Client: The target is CTP synthase from Halobacillus, possibly just one domain. Where does my 71-residue minibinder sit on it?

Target sequence: MKKWVLSTTVLLLAAAGIGWYLMSTQAEAMTEQEVKEAMTESAEKADEKLQTYEEEGKNPFGSEQSQSELTDSDYQSYIHSMSHQKVKANKKWGFTEIHPDRIDWLLTGLDQTTLTHKQVYKEILTKWQAGDFSTADEDHNRIWTLQNGNVGKATGVLTPQEEAQLLKTRKN

Starting binder: NEEERRKLRRRARTLKRLPEWLKRQHARAVRSLAETHDGGQAANLTFLIAFLADRIPQVEAQLAEVRAKLA

Predicted complex (target, then binder):
């Protein structure tokens, strides 16, 4: 009688453990549909932010600066924070969604101001405007070096699943 | 009303560049897939190509819908 009860309890705990393990492994992997939804939602959220900023008379980054008021520090901050959507790094200070209107605004802004590192920004932003993020880790690290970075160097480019997971955790 | 039309015009302006930028990303991904030798990278590029191929017409339809409401 007692041994039978103990055997039944062990079987129920084993079944509960197997169920929890299966739920855990399912929760860790995003499906293709979930990846697609996360990336689409992030793009739509960026679109809404830009619409709101324009309504408020603000630039695509949500500040009141004109293109002629941008500094090297501004360019470095904006490029660095957008690159975080595409790169593997153990520390990411700041995040700005990548959007073609942000890229274009920074590119056309290069003609409106005098910048020490203008050619670096032009090279990076021209690639991104063309849809080329294949070297986004190198692009991040060029800016990170100009900022005298010591932590958070990029070690690679995110996969679509990794990007989607990043975007999902940054819902706001 | 006028506020709703202003929102639609802003949405149209924001959406205007997006289809062509996505098409450039798609074309880049296709070229990269043809050049890759790494199976993991090939799988990631295949997913991205399919994602972009599906998203491009969705964005084009969104833009067309907004423009139709403004007409």
């Amino acid at each position: 009688m007692k041994k039978w009860v103990l055997s039944t309890t062990v079987l129920l705990l084993a079944a509960a453990g197997i169920g929890w393990y299966l739920m855990s492994t399912q929760a860790e992997a995003m499906t293709e549909q979930e990846v697609k939804e996360a990336m689409t939602e992030s793009a739509e959220k960026a679109d809404e932010k830009l619409q709101t900023y324009e309504e408020e008379g603000k630039n695509p980054f949500g500040s009141e600066q004109s293109q002629s008021e941008l500094t090297d520090s501004d360019y470095q901050s904006y490029i660095h924070s957008m690159s975080h959507q595409k790169v593997k790094a153990n520390k990411k200070w700041g995040f700005t969604e990548i959007h073609p209107d942000r890229i274009d605004w920074l590119l056309t802004g290069l003609d409106q101001t005098t910048l020490t590192h203008k050619q670096v920004y032009k090279e990076i932003l021209t690639k991104w405007q063309a849809g080329d993020f294949s070297t986004a880790d190198e692009d991040h690290n060029r800016i990170w070096t100009l900022q005298n970075g010591n932590v958070g160097k990029a070690t690679g480019v995110l996969t679509p699943q990794e990007e989607a997971q990043l975007l999902k955790t940054r819902k706001n | 009303n006028e506020e709703e039309r202003r929102k639609l015009r802003r949405r149209a302006r924001t959406l205007k560049r997006l289809p062509e930028w996505l098409k450039r990303q798609h074309a880049r991904a296709v070229r990269s897939l043809a050049e890759t030798h790494d199976g993991g990278q090939a799988a990631n590029l295949t997913f991205l190509i399919a994602f972009l191929a599906d998203r491009i017409p969705q964005v084009e339809a969104q833009l067309a819908e907004v423009r139709a409401k403004l007409a």

Consultant: On an acidic surface of helices and loops. Binder helix 1 runs from target Glu55 past Pro100 to Asp132, while helix 2 lies against target Lys36, Met39, Thr40 and Pro160. Every structure and binding effect here is computed, not measured.

Client: Each candidate mutates the best binder so far, the working design. What does phenylalanine 51 to tyrosine do?

Consultant: Predicted binding is greatly improved, and this becomes the working design. The ring, on helix 2, still rests against target Lys36 and Met39. Its added hydroxyl allows hydrogen bonds to the side chain and backbone of target Thr40, a plausible source of the gain.

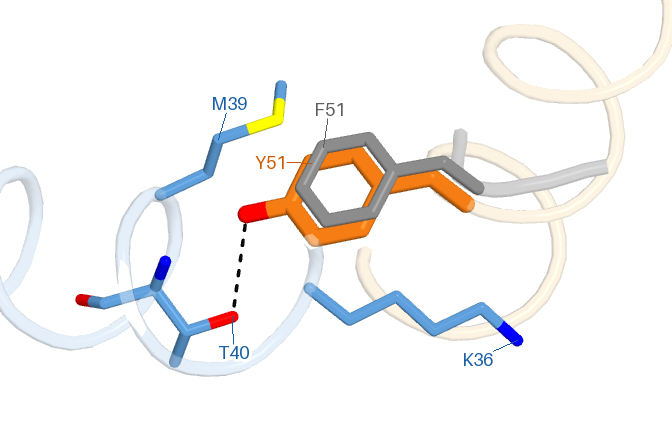
Phenylalanine 51 (old side chain, gray) to tyrosine (new, orange), with target Lys36, Met39 and Thr40 in blue. In every panel, a dashed line is a polar contact in that particular model; the text goes by what most predictions agree on, which may be fewer bonds.

Client: And asparagine 44 to histidine with tyrosine 51 to histidine?

Consultant: The pair is expected to hurt badly. Binder Asn44 lies against target Thr159 and Pro160, and Tyr51 bonds to target Thr40. The candidate has no reliable placement, so contacts cannot show which mutation is responsible.

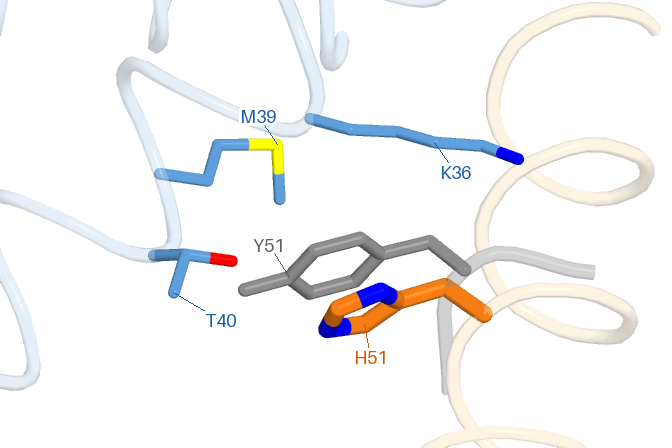
Tyrosine 51 to histidine, overlaid on the earlier pose, with target Lys36, Met39 and Thr40.

Client: What about threonine 14 to glutamate with tyrosine 51 to tryptophan?

Consultant: Predicted binding is sharply reduced. Glutamate on helix 1 might be repelled near target Asp47, and tryptophan adds bulk, but without a trustworthy pose both explanations are guesses.

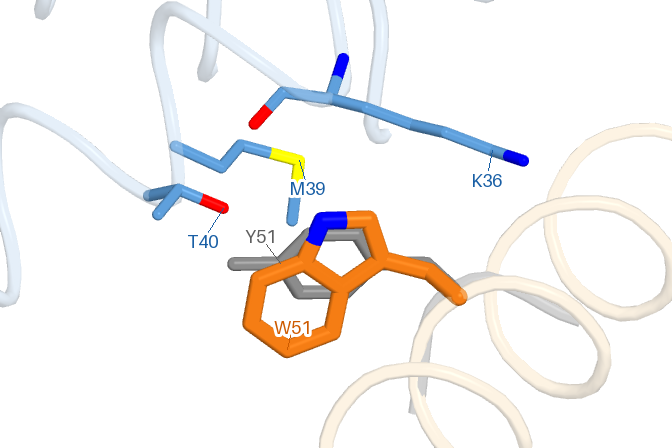
Tyrosine 51 to tryptophan, overlaid on the earlier pose, with target Lys36, Met39 and Thr40.

Client: Arginine 55 to threonine, alone?

Consultant: That is predicted to be very damaging. Binder Arg55, on helix 2, leans on target Thr40, whereas threonine only grazes target Lys36. It is probably too short, and new contacts along helix 1 do not compensate.

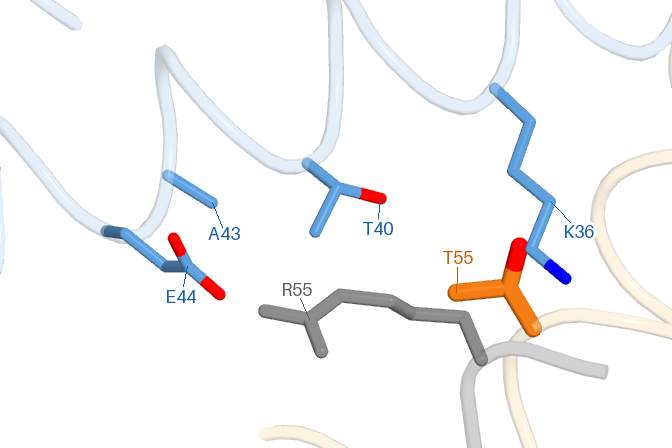
Arginine 55 to threonine, with target Lys36, Thr40, Ala43 and Glu44.

Client: How about arginine 28 to glycine with tyrosine 51 to tryptophan?

Consultant: They are expected to reduce affinity. Glycine gives up helix 1's salt bridge to target Asp132. Tryptophan keeps contact with target Lys36, Met39 and Thr40, so the larger ring seems to fit, though the two effects cannot be separated.

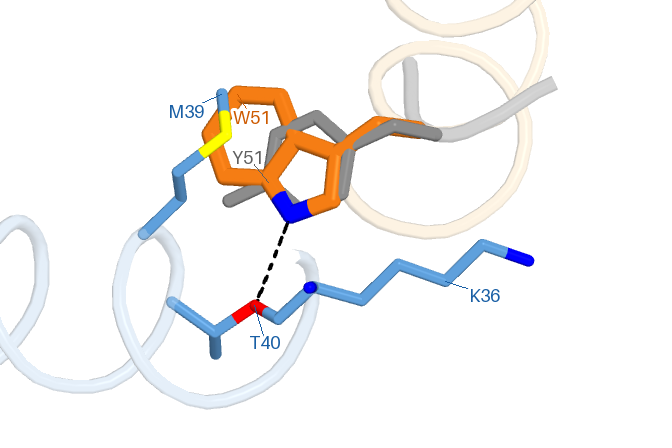
Tyrosine 51 to tryptophan, with target Lys36, Met39 and Thr40.

Client: Arginine 11 to glutamate with arginine 17 to alanine?

Consultant: Predicted binding is much reduced. In the working design, Arg11 touches target Gln51, and Arg17 forms salt bridges with target Asp101 and Asp104. Making helix 1 less positive may suit this acidic surface poorly, but the candidate's placement is too uncertain to tell.

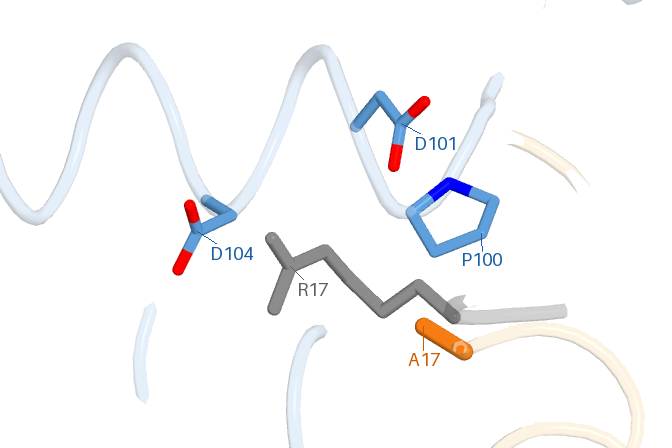
Arginine 17 to alanine, overlaid on the earlier pose, with target Pro100, Asp101 and Asp104.

Client: What of leucine 18 to phenylalanine with arginine 55 to lysine?

Consultant: This candidate is expected to hurt. Phenylalanine meets target Pro100 as leucine does, while lysine keeps the positive charge but hardly reaches target Thr40. Charge alone may be insufficient there, although either mutation could be responsible.

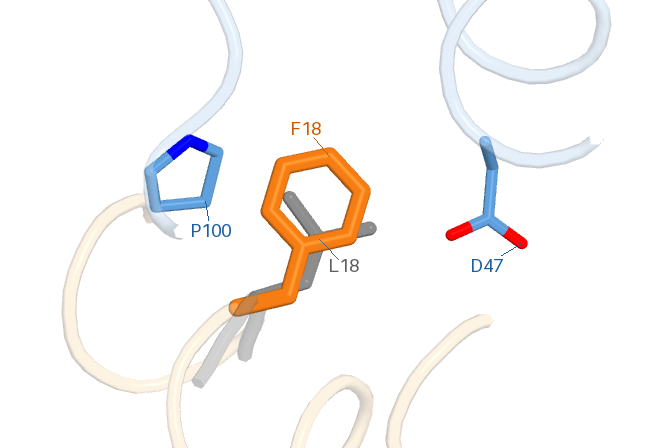
Leucine 18 to phenylalanine, with target Asp47 and Pro100.

Client: Arginine 28 to valine with phenylalanine 47 to leucine?

Consultant: The pair is predicted to be advantageous, and both enter the working design. Valine touches target Asp132 without the salt bridge. Leucine, on helix 2, keeps target Glu32, Val35 and Pro160 but leaves Lys36, and binder Gln25 gains target Phe133. Smaller side chains may seat better, though neither earns separate credit.

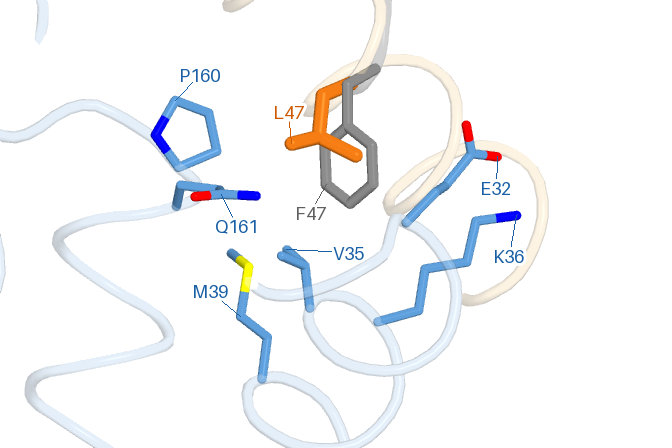
Phenylalanine 47 to leucine, with target Glu32, Val35, Lys36 and Pro160.

Client: And arginine 55 to asparagine?

Consultant: It is expected to reduce affinity greatly. Binder Arg55 now forms a salt bridge with target Glu44 besides touching Thr40. Short, neutral asparagine loses the bridge and merely brushes that threonine, suggesting that reach and charge both matter.

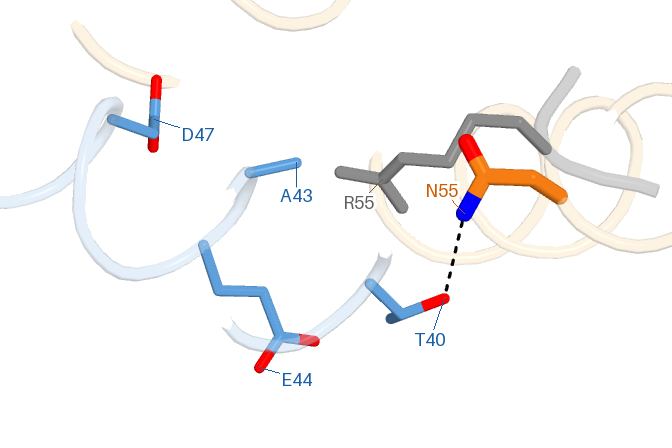
Arginine 55 to asparagine, with target Thr40, Ala43, Glu44 and Asp47.

Client: What does leucine 47 to tryptophan do?

Consultant: Predicted binding is essentially unchanged, so leucine stays. Tryptophan adds a hydrogen bond to target Glu32 and contact with Lys36 and Met39, while binder Gln25 loses target Phe133. A wider footprint need not make a better design.

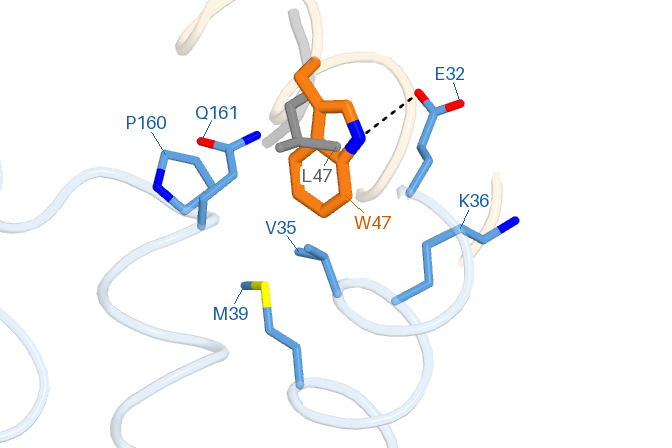
Leucine 47 to tryptophan, with target Glu32, Val35, Lys36, Met39 and Pro160.

Client: Arginine 10 to lysine with valine 28 to asparagine?

Consultant: They are predicted to be tolerated, with no clear gain, and are not kept. Lysine moves the salt bridge from target Glu55 to Glu54. Asparagine trades contact with target Asp132 for hydrogen bonds to the backbone of Ala130 and Gly131, apparently an even exchange overall.

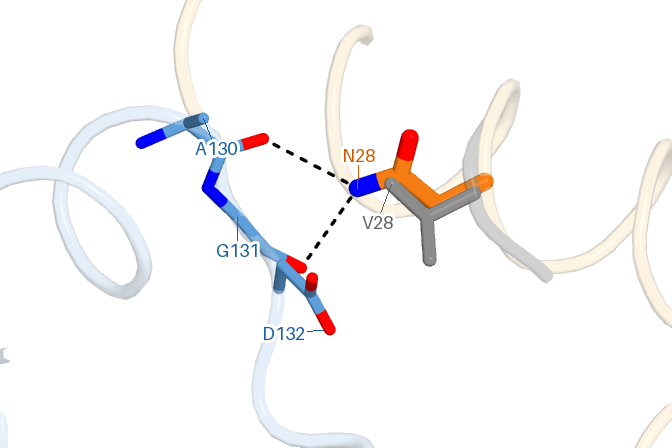
Valine 28 to asparagine, with target Ala130, Gly131 and Asp132.

Client: How about arginine 10 to isoleucine with leucine 15 to arginine?

Consultant: Together they are expected to enhance affinity, and both join the working design. Isoleucine gives up a salt bridge but lies across target Gln51, Glu54 and Glu55. Where leucine has no lasting partner, binder Arg15 pairs with target Glu48 and hydrogen-bonds to Gln51, as binder Arg11 now does too. The positive charge may simply be better placed.

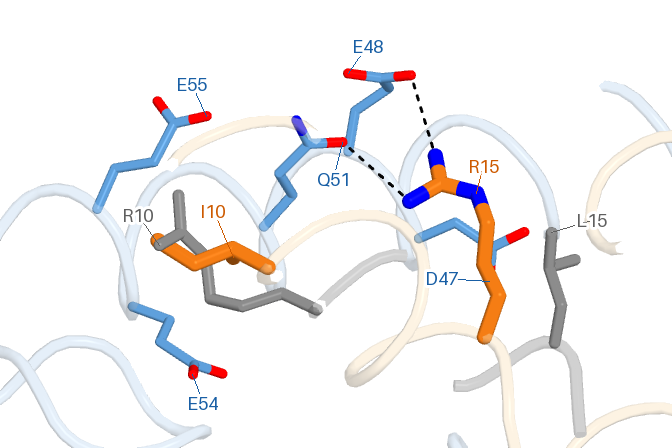
Arginine 10 to isoleucine and leucine 15 to arginine, with target Glu48, Gln51, Glu54 and Glu55.

Client: Arginine 17 to asparagine?

Consultant: Predicted binding stays about level, and arginine remains. A hydrogen bond to target Asp104 replaces the salt bridges to Asp101 and Asp104, which suggests that those bridges contribute little net benefit.

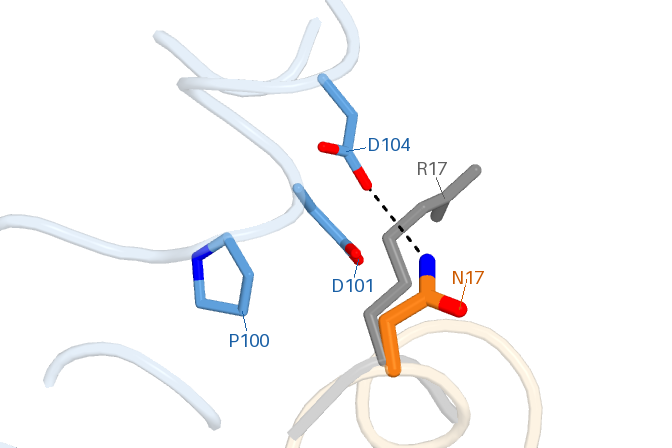
Arginine 17 to asparagine, with target Pro100, Asp101 and Asp104.

Client: What about tryptophan 21 to tyrosine with asparagine 44 to leucine?

Consultant: That is predicted to be severely damaging. Tyrosine, on helix 1, keeps target Ile98, Pro100 and Phe133 but loses Ile103, Gln129 and the hydrogen bond to the Trp128 backbone. The binder shifts, and its residue 44 leaves target Thr159 and Pro160 for the target's own Tyr21 and Leu22. Either mutation could drive this.

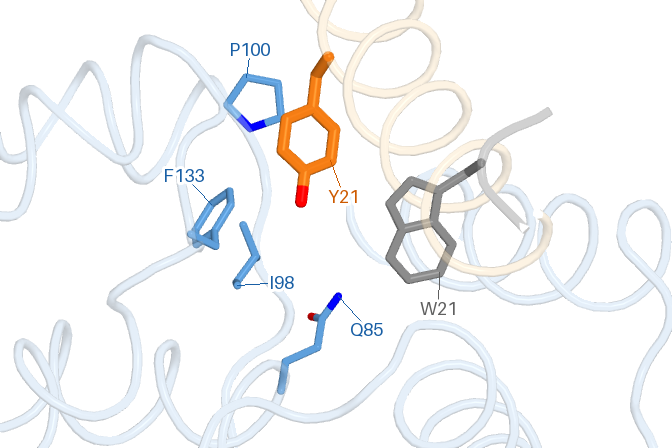
Tryptophan 21 to tyrosine, the old binder overlaid on the new pose, with target Gln85, Ile98, Pro100 and Phe133.

Client: And lysine 7 to asparagine with arginine 17 to aspartate?

Consultant: The pair is expected to make little difference, and is not kept. Asparagine touches target Glu55 as lysine does. Aspartate loses the salt bridges and sits near the like charge of target Asp101, so the contacts do not explain the tolerance.

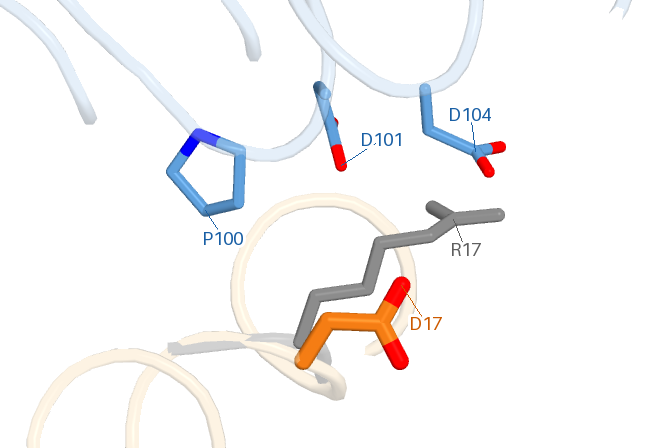
Arginine 17 to aspartate, with target Pro100, Asp101 and Asp104.

Client: Which design is best overall?

Consultant: The one carrying Ile10, Arg15, Val28, Leu47 and Tyr51. Its predicted binding is greatly improved over the start, and its interface is modelled with confidence.

Final binder: NEEERRKLRIRARTRKRLPEWLKRQHAVAVRSLAETHDGGQAANLTLLIAYLADRIPQVEAQLAEVRAKLA

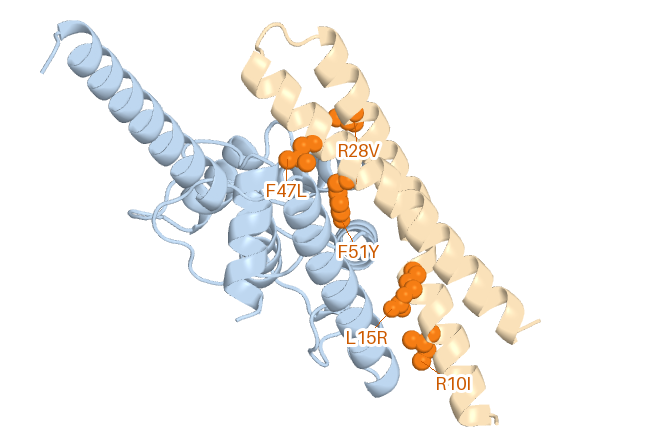
The final complex, target pale blue and binder pale orange, with side chains that differ from the start as orange spheres.

Client: So what does this target want from a binder?

Consultant: On helix 2, the predictions favor Tyr51 against target Lys36 and Met39, although its hydrogen bonds to Thr40 are absent from the final model. They also favor long, positive Arg55 reaching target Thr40, Glu44 and Asp47. Single mutations support both choices.

On helix 1, the support comes from paired mutations. The predictions favor bulky Trp21 in the target's hydrophobic patch around Pro100 and Phe133, and Arg11 and Arg15 facing target Glu48, alongside nonpolar Ile10 on the binder. Binder positions 17, 28 and 47 appear more permissive.

They disfavor shortening residue 55, replacing Asn44 together with Trp21 or Tyr51, and the combinations that put glutamate at binder position 11 or 14, opposite the target's acidic helix.